Side chains at a nanobody interface with a cysteine methyltransferase

Let us begin with a tryptophan. It sits in a helix of our target, a cysteine methyltransferase from Xanthomonadales, within a site that mixes hydrophobic side chains with arginines and glutamates. Our binder is a nanobody. Every structure and outcome we discuss is a model's prediction, and none comes from an experiment.

The target sequence, possibly one domain of the protein: MKDMKSPLDFAHPGICRVIQSIPRGRVASYGEIAARAGLPRRARLVGRVLREADASLALPWHRVVRADGCLAFAPGSVAFIEQRRRLSREGIEMTGRRVDLRRFGWQHDLDAELWAPTDA

The starting nanobody: EVQLVESGGGLVQPGGSLTLSCAASGFTFSSYNMAWYRQAPGKKRELVAGIFYDGGTYYMDSVKGRFTISRDNAKNSVYLQMNSLRAEDTAVYYCAAQNFRNPYGPPYWGQGTLVTVSS

Here is the predicted structure of the unmutated complex.
Amino acid sequence: MKDMKSPLDFAHPGICRVIQSIPRGRVASYGEIAARAGLPRRARLVGRVLREADASLALPWHRVVRADGCLAFAPGSVAFIEQRRRLSREGIEMTGRRVDLRRFGWQHDLDAELWAPTDA
Amino acid sequence: EVQLVESGGGLVQPGGSLTLSCAASGFTFSSYNMAWYRQAPGKKRELVAGIFYDGGTYYMDSVKGRFTISRDNAKNSVYLQMNSLRAEDTAVYYCAAQNFRNPYGPPYWGQGTLVTVSS
């Protein structure tokens, strides 16, 4: 059994794995990432993980947005421009500083898969 | 220890040219987006031009066509070529570095170099 050395050791692998799983062309909010990692209401921890993550993990940080779809970085900052550029390359449209989560949100639609016709 | 050291500022007449340099140390330069900001007296610091880790560039509208940003990863340096300078370009110019893989931390900042455009 692998010992946990700090609370961040336990939370980092799960949160990092969820972030790494966000599909190309989709975005997820901090709260959604936390919920998918089994840590509902821990959206601030997701932000901390993003700030503290080892750069070698190459997390798709650009796919992470606030719950209202806004980018977390100030408009006109290097980070904002970088995120906008990466989202554009993935076909994700923005209105101002906002991504429409109804169109581009990470939707795990198991009901659509379950109800899809099975053709041969 | 991270250091960003700007140089090349000075006094120049309108229409003149200057080249700013920023020498970086203490981090893996090729992993950073680099940018120039400026701050005029009594105004907020503003982004002027940036160059991504992969060489893509961007400029604020007021400097497009006049300023050119470049980087030399072998020399850990970023440059700003400023042509057709105007009085409104007078400011302290700052070099900034932000890790493209983790942009959530604060950027690194240089100490600034003063550019004065005056007849």

Numbering runs sequentially along each chain and follows no antibody scheme. Our tryptophan is target W61. At the start, it and target F73 meet P103 and Y104 of the binder's CDR3 loop. From CDR2, binder F52 rests against target I81, E82 and R85, while binder D54 forms salt bridges with target R85 and R89. Binder N33 and Y37 lie against target V78.

All replacements are in the binder. Each design is built from the best one so far, which we call the template, and is compared with it.

1. We begin in CDR3 with F100->H/N102->R, and see a large predicted gain. Histidine keeps the backbone hydrogen bonds that phenylalanine makes to target W61 and R86. Arginine gives up asparagine's hydrogen bond to the backbone of target R51, and only grazes that stretch of the target. These contacts do not explain the gain, and we cannot credit either replacement alone. Both go into the template.

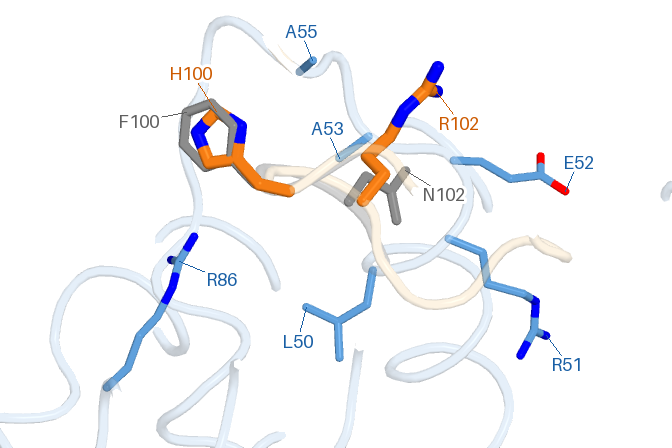
F100->H/N102->R near target R51, A55 and R86, with old side chains in gray, new ones in orange and target residues in blue. Throughout, dashed lines are the polar contacts of just the one model drawn; only those that persist from model to model count as bonds in the text.

2. With F52->Y/R101->Q, predicted binding is greatly reduced. In the template, binder F52 lies against target I81, E82 and R85, and binder R101, in CDR3, against target A55 and A58. The new design cannot be placed reliably, so we have no new contacts to inspect. Tyrosine's hydroxyl may be hard to accommodate, but the glutamine could also contribute.

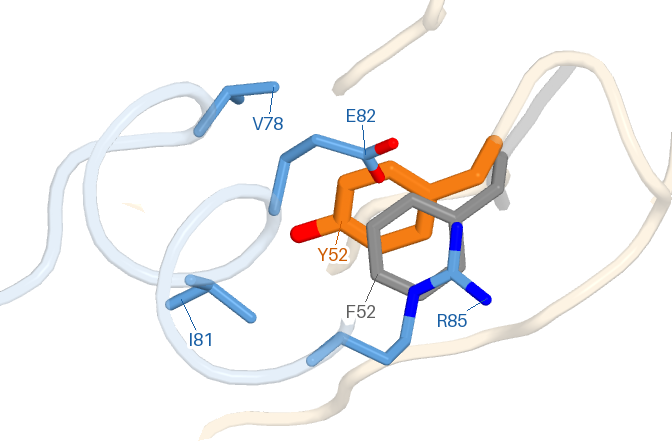
F52->Y beside target V78, I81, E82 and R85.

3. The CDR2 pair F52->Y/Y58->W is strongly disfavored by the calculation. Both original rings touch target I81, and with both enlarged, no dependable binding arrangement emerges. Crowding against the helix is one possible reason. F52->Y is common to this loss and the previous one, which casts suspicion on it without isolating it.

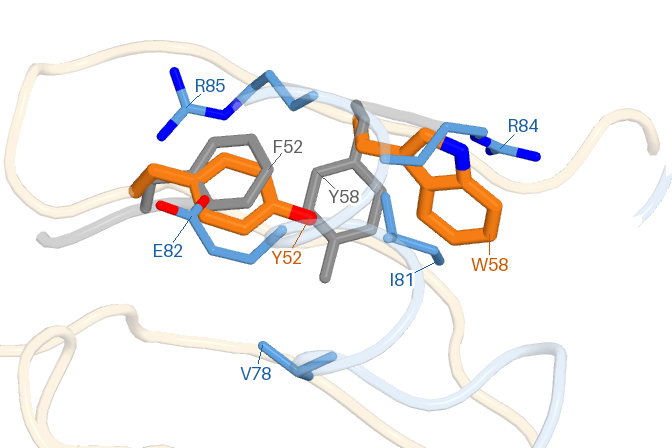
F52->Y/Y58->W with target V78, I81, E82 and R85.

4. Y104->W, in CDR3, is predicted to be advantageous. The template's tyrosine contacts target L50, R51 and F73, and tryptophan keeps those partners while also reaching W61. Its broader ring system plausibly covers this largely hydrophobic patch more fully, at least in this template. We carry W104 forward.

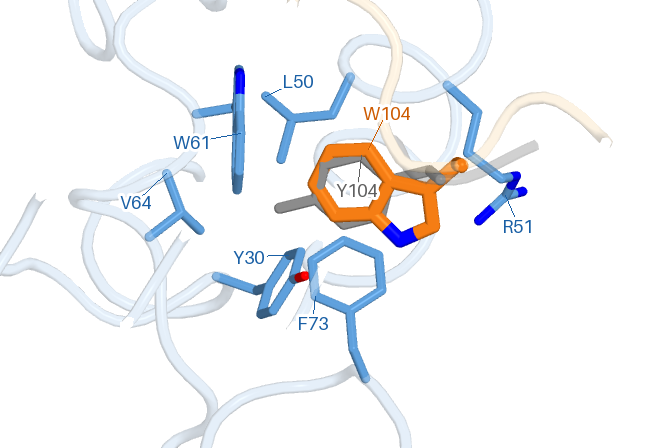
Y104->W among target Y30, L50, R51, W61 and F73.

5. R102->H/W104->V brings a large predicted loss. In the current template, binder R102 hydrogen bonds to the backbone of target R51 and A53 and leans on A55, while binder W104 covers the hydrophobic patch. The model gives no trustworthy placement for the variant. Both new side chains are shorter and may fall short of those partners, though we cannot separate their effects.

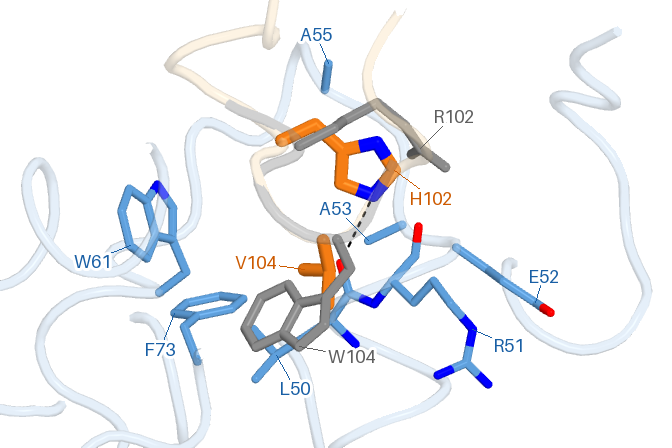
R102->H/W104->V near target R51, A53, A55, W61 and F73.

6. With R101->N alone, predicted binding is essentially unchanged. Like arginine, asparagine hydrogen bonds to the backbone of target A55 and sits against A55 and A58. This target loop apparently requires neither a long side chain nor a positive charge from binder position 101. The template stays as it is.

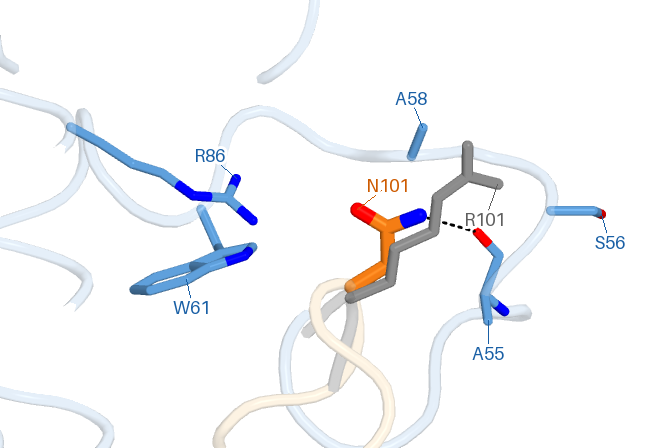
R101->N beside target A55, A58, W61 and R86.

7. P103->R is predicted to be severely damaging. The CDR3 proline nestles against the rings of target W61 and F73, whereas the arginine design has no reliable modelled complex. Proline offers a compact nonpolar surface and restricts the loop's backbone. A long, flexible, charged residue probably sacrifices both properties.

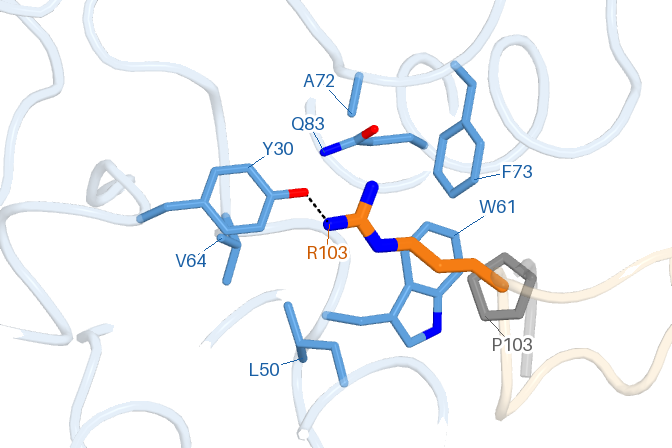
P103->R among target Y30, L50, W61 and F73.

8. For W104->N, the calculation returns a large loss. Asparagine still touches target R51 and F73, but loses tryptophan's contacts with L50 and W61. Nearby, binder R102 loses its hydrogen bond to the backbone of target R51. We can infer that a small polar residue covers this patch poorly, and may unsettle the neighboring part of CDR3 too.

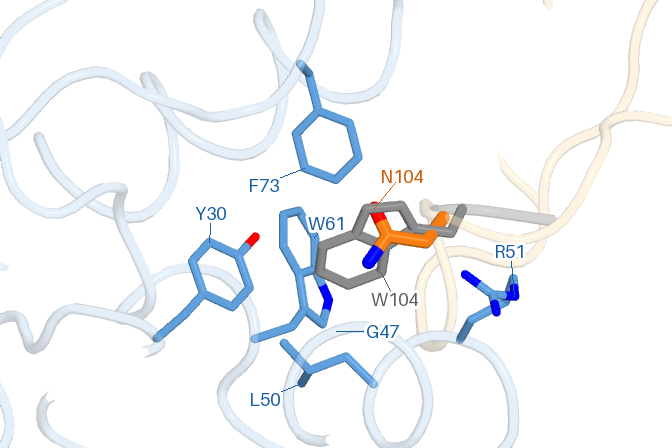
W104->N with target L50, R51, W61 and F73.

9. R101->L reduces predicted binding. Leucine preserves the packing against target A55 and A58, but its side chain cannot make arginine's hydrogen bond to the A55 backbone. Set beside the tolerated asparagine, this suggests that a polar group suits the edge of this target loop better than plain hydrocarbon. We keep the template.

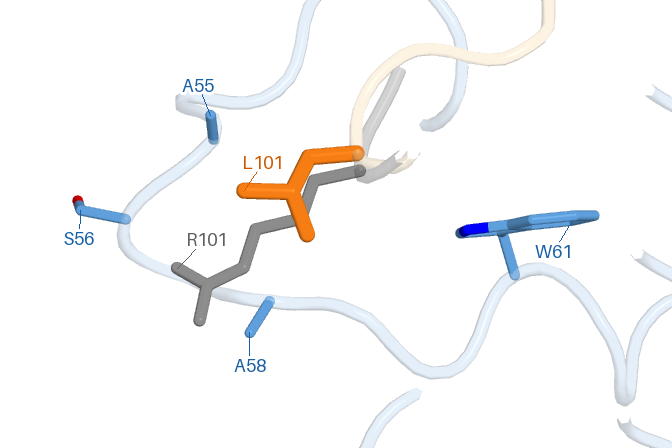
R101->L beside target A55, S56, A58 and W61.

10. The calculation strongly disfavors P103->T/W104->Y. In the template, these CDR3 neighbors share target W61 and F73, and after the replacements the binder's position is too uncertain to read contacts from. Losing the proline is a plausible cause, given design 7, but the smaller ring at position 104 may play a part.

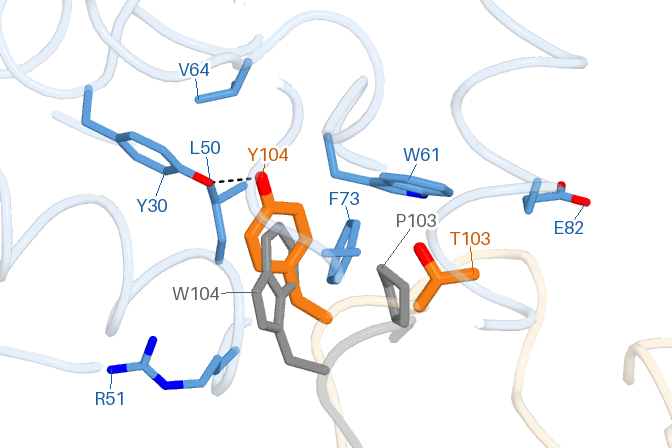
P103->T/W104->Y near target Y30, L50, W61 and F73.

11. G56->V/R101->Q gives a predicted loss. In CDR2, valine only brushes target R85, just as glycine does. Glutamine stays against target A55 and A58 but lacks arginine's hydrogen bond to the A55 backbone. That missing bond might matter, or valine might strain a backbone shape that glycine adopts easily. This pair cannot tell us which.

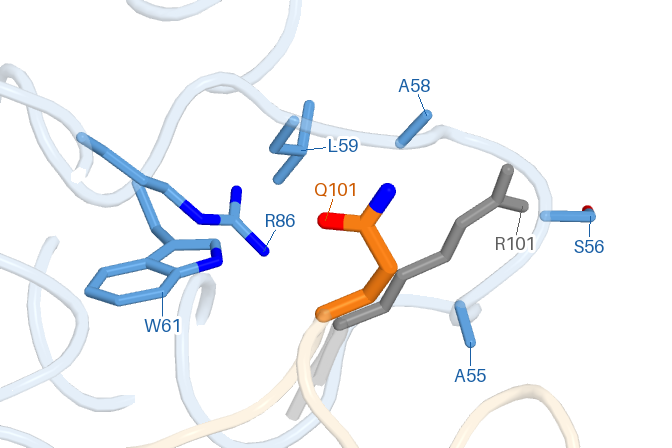
R101->Q beside target A55, A58, W61 and R86.

12. With F52->V/G56->F, both in CDR2, predicted binding falls sharply. Valine loses the original ring's contact with target I81 and scarcely reaches E82 and R85, although the new F56 does lie against target R85. Binder N33 and Y58 gain contact with target V78, but N33 loses its hydrogen bond to target E82. A ring at position 56 seems unable to stand in for one at 52.

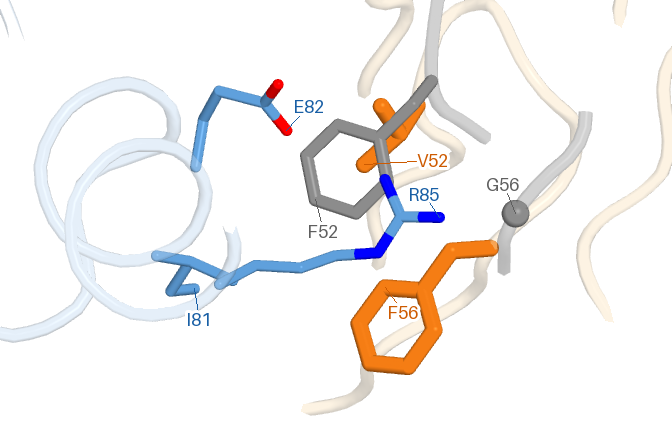
F52->V/G56->F with target I81, E82 and R85.

13. H100->F/W104->Y restores two starting residues and is predicted to be very damaging. The backbone hydrogen bonds from position 100 persist, and tyrosine keeps tryptophan's partners while adding a hydrogen bond to target Y30. These local contacts do not account for the loss. Farther away, binder N33 loses its bond to target E82, and framework L47 its contact with target V78, so the binder may sit differently as a whole.

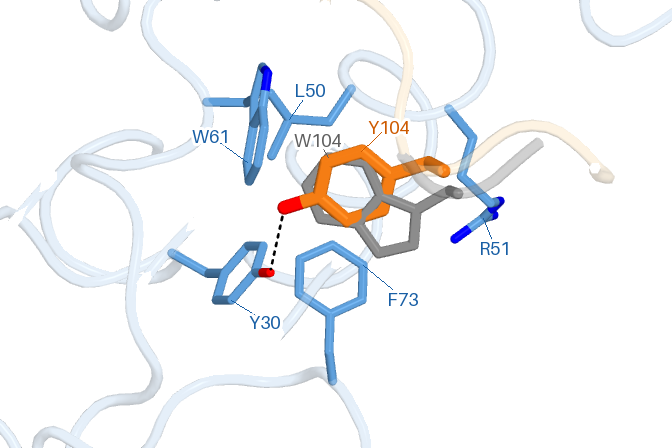
W104->Y among target Y30, L50, R51, W61 and F73.

14. A35->S/R101->K is predicted to be tolerated, with no clear change. In CDR1, serine makes the same glancing contact with target V78 as alanine. Lysine stays against target A55 but loses arginine's hydrogen bond there and its contact with A58. That bond therefore appears dispensable, and is unlikely to be the whole explanation for designs 9 and 11. Neither replacement is carried forward.

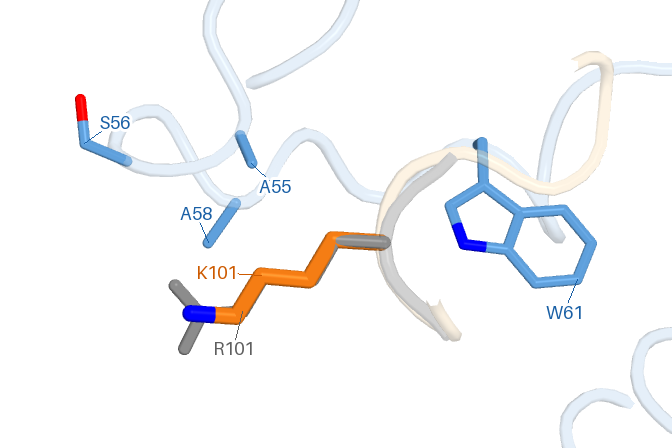
R101->K beside target A55, S56, A58 and W61.

15. With R101->N/G105->D, predicted binding is improved. Asparagine now leaves target A55 and A58 and hydrogen bonds to R86. Further along CDR3, where glycine has no steady contact, aspartate lightly touches target R51, perhaps drawn by its opposite charge. Binder Y37 and Q98 gain hydrogen bonds to the backbone of target G76 and A79, respectively, and target V78 gains contact with binder N33 while losing L47. Since R101->N alone is neutral, the gain probably depends on D105, alone or together with N101. Both enter the template.

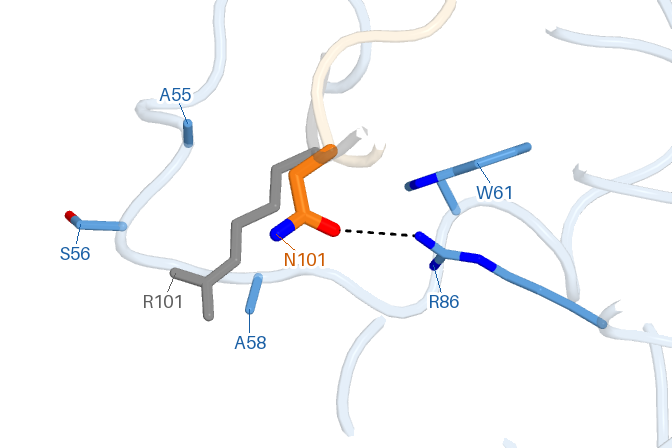
R101->N with target A55, A58, W61 and R86.

16. Y58->F/W104->Y leaves predicted binding about the same. Phenylalanine keeps the contact with target I81 and adds V78, while tyrosine loses target W61 but hydrogen bonds to Y30. Elsewhere, the new bonds from binder Y37 and Q98 disappear, binder L47 replaces N33 against target V78, and binder N101 touches target A58. These exchanges may balance, so tyrosine can serve at 104 in this setting. The template retains Y58 and W104.

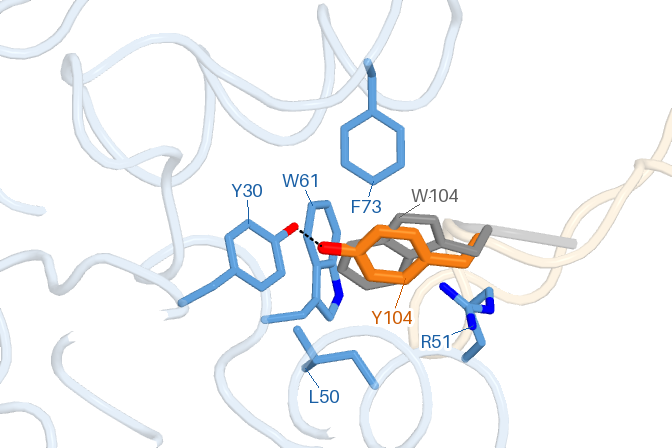
W104->Y near target Y30, L50, R51, W61 and F73.

17. N33->H/Y58->S produces a large predicted loss. In the template, N33 of CDR1 touches target V78 and hydrogen bonds to E82, while binder Y58 rests on target I81. The variant finds no convincing position on the target. Histidine may fit poorly where asparagine does, and serine is probably too small to cover I81, but either or both could be responsible.

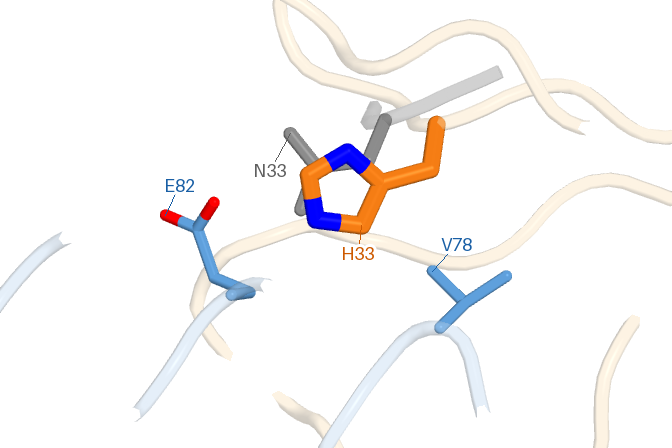
N33->H beside target V78 and E82.

18. F52->E is heavily disfavored by the calculation. Glutamate still touches target E82 and R85, and even forms a salt bridge with R85. However, it loses the ring's contact with target I81 and puts a negative charge close to E82. The hydrogen bonds from binder Y37 and N101 also disappear. Repulsion and lost hydrophobic packing probably outweigh the salt bridge, and we keep F52.

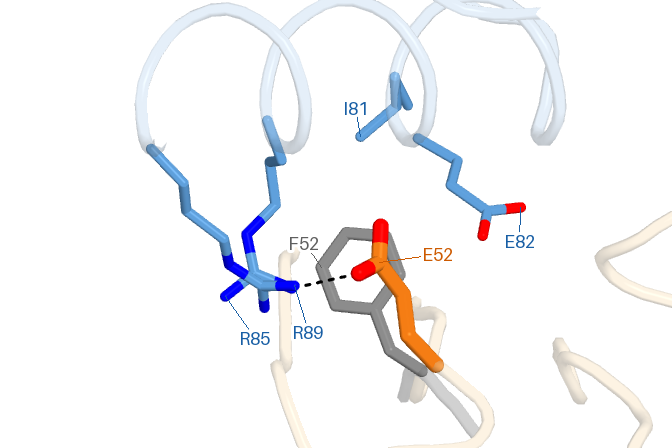
F52->E with target I81, E82, R85 and R89.

The best design overall is design 15, which carries F100->H/R101->N/N102->R/Y104->W/G105->D. It shows a large predicted gain over the start, and its interface is modelled with confidence.

Its sequence: EVQLVESGGGLVQPGGSLTLSCAASGFTFSSYNMAWYRQAPGKKRELVAGIFYDGGTYYMDSVKGRFTISRDNAKNSVYLQMNSLRAEDTAVYYCAAQNHNRPWDPPYWGQGTLVTVSS

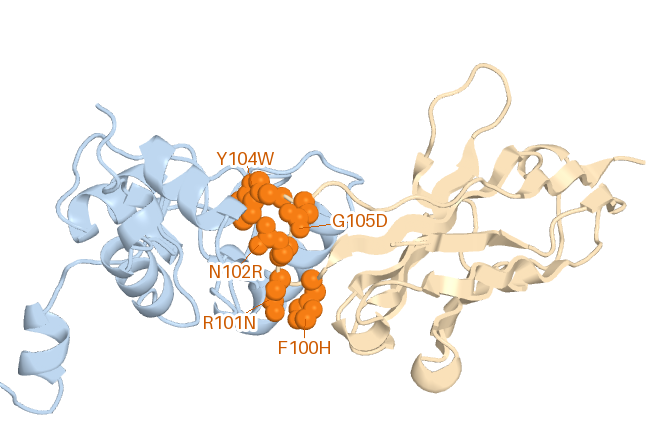
The whole final complex, with the target in pale blue, the binder in pale orange and side chains that differ from the start as orange spheres.

So what does this target want from a binder? At the patch formed by target L50, R51, W61 and F73, the predictions favor proline at binder position 103 followed by a large aromatic residue. Tryptophan is preferred at 104 in the one isolated comparison with tyrosine, although tyrosine is tolerated alongside F58 in a later template.

Around that core, the predictions favor binder H100 and R102 together, with the arginine reaching the backbone of target R51 and A53. Binder position 101 accepts arginine, asparagine or, in the pair tested, lysine. Aspartate at 105, near target R51, is favored alongside N101.

Along the target's helical surface from V78 to R89, the favored binder has phenylalanine at 52 and an aromatic ring at 58, both against target I81. It also retains N33 bonded to target E82, Y37 against target V78, and D54 paired with target R85 and R89, though none of these three is tested alone.

The predictions argue against arginine at binder position 103, a small polar residue at 104, leucine at 101 and a negative charge at 52. They also advise caution with any substitute for F52, since every design that replaces it fares much worse, even one that gains a salt bridge.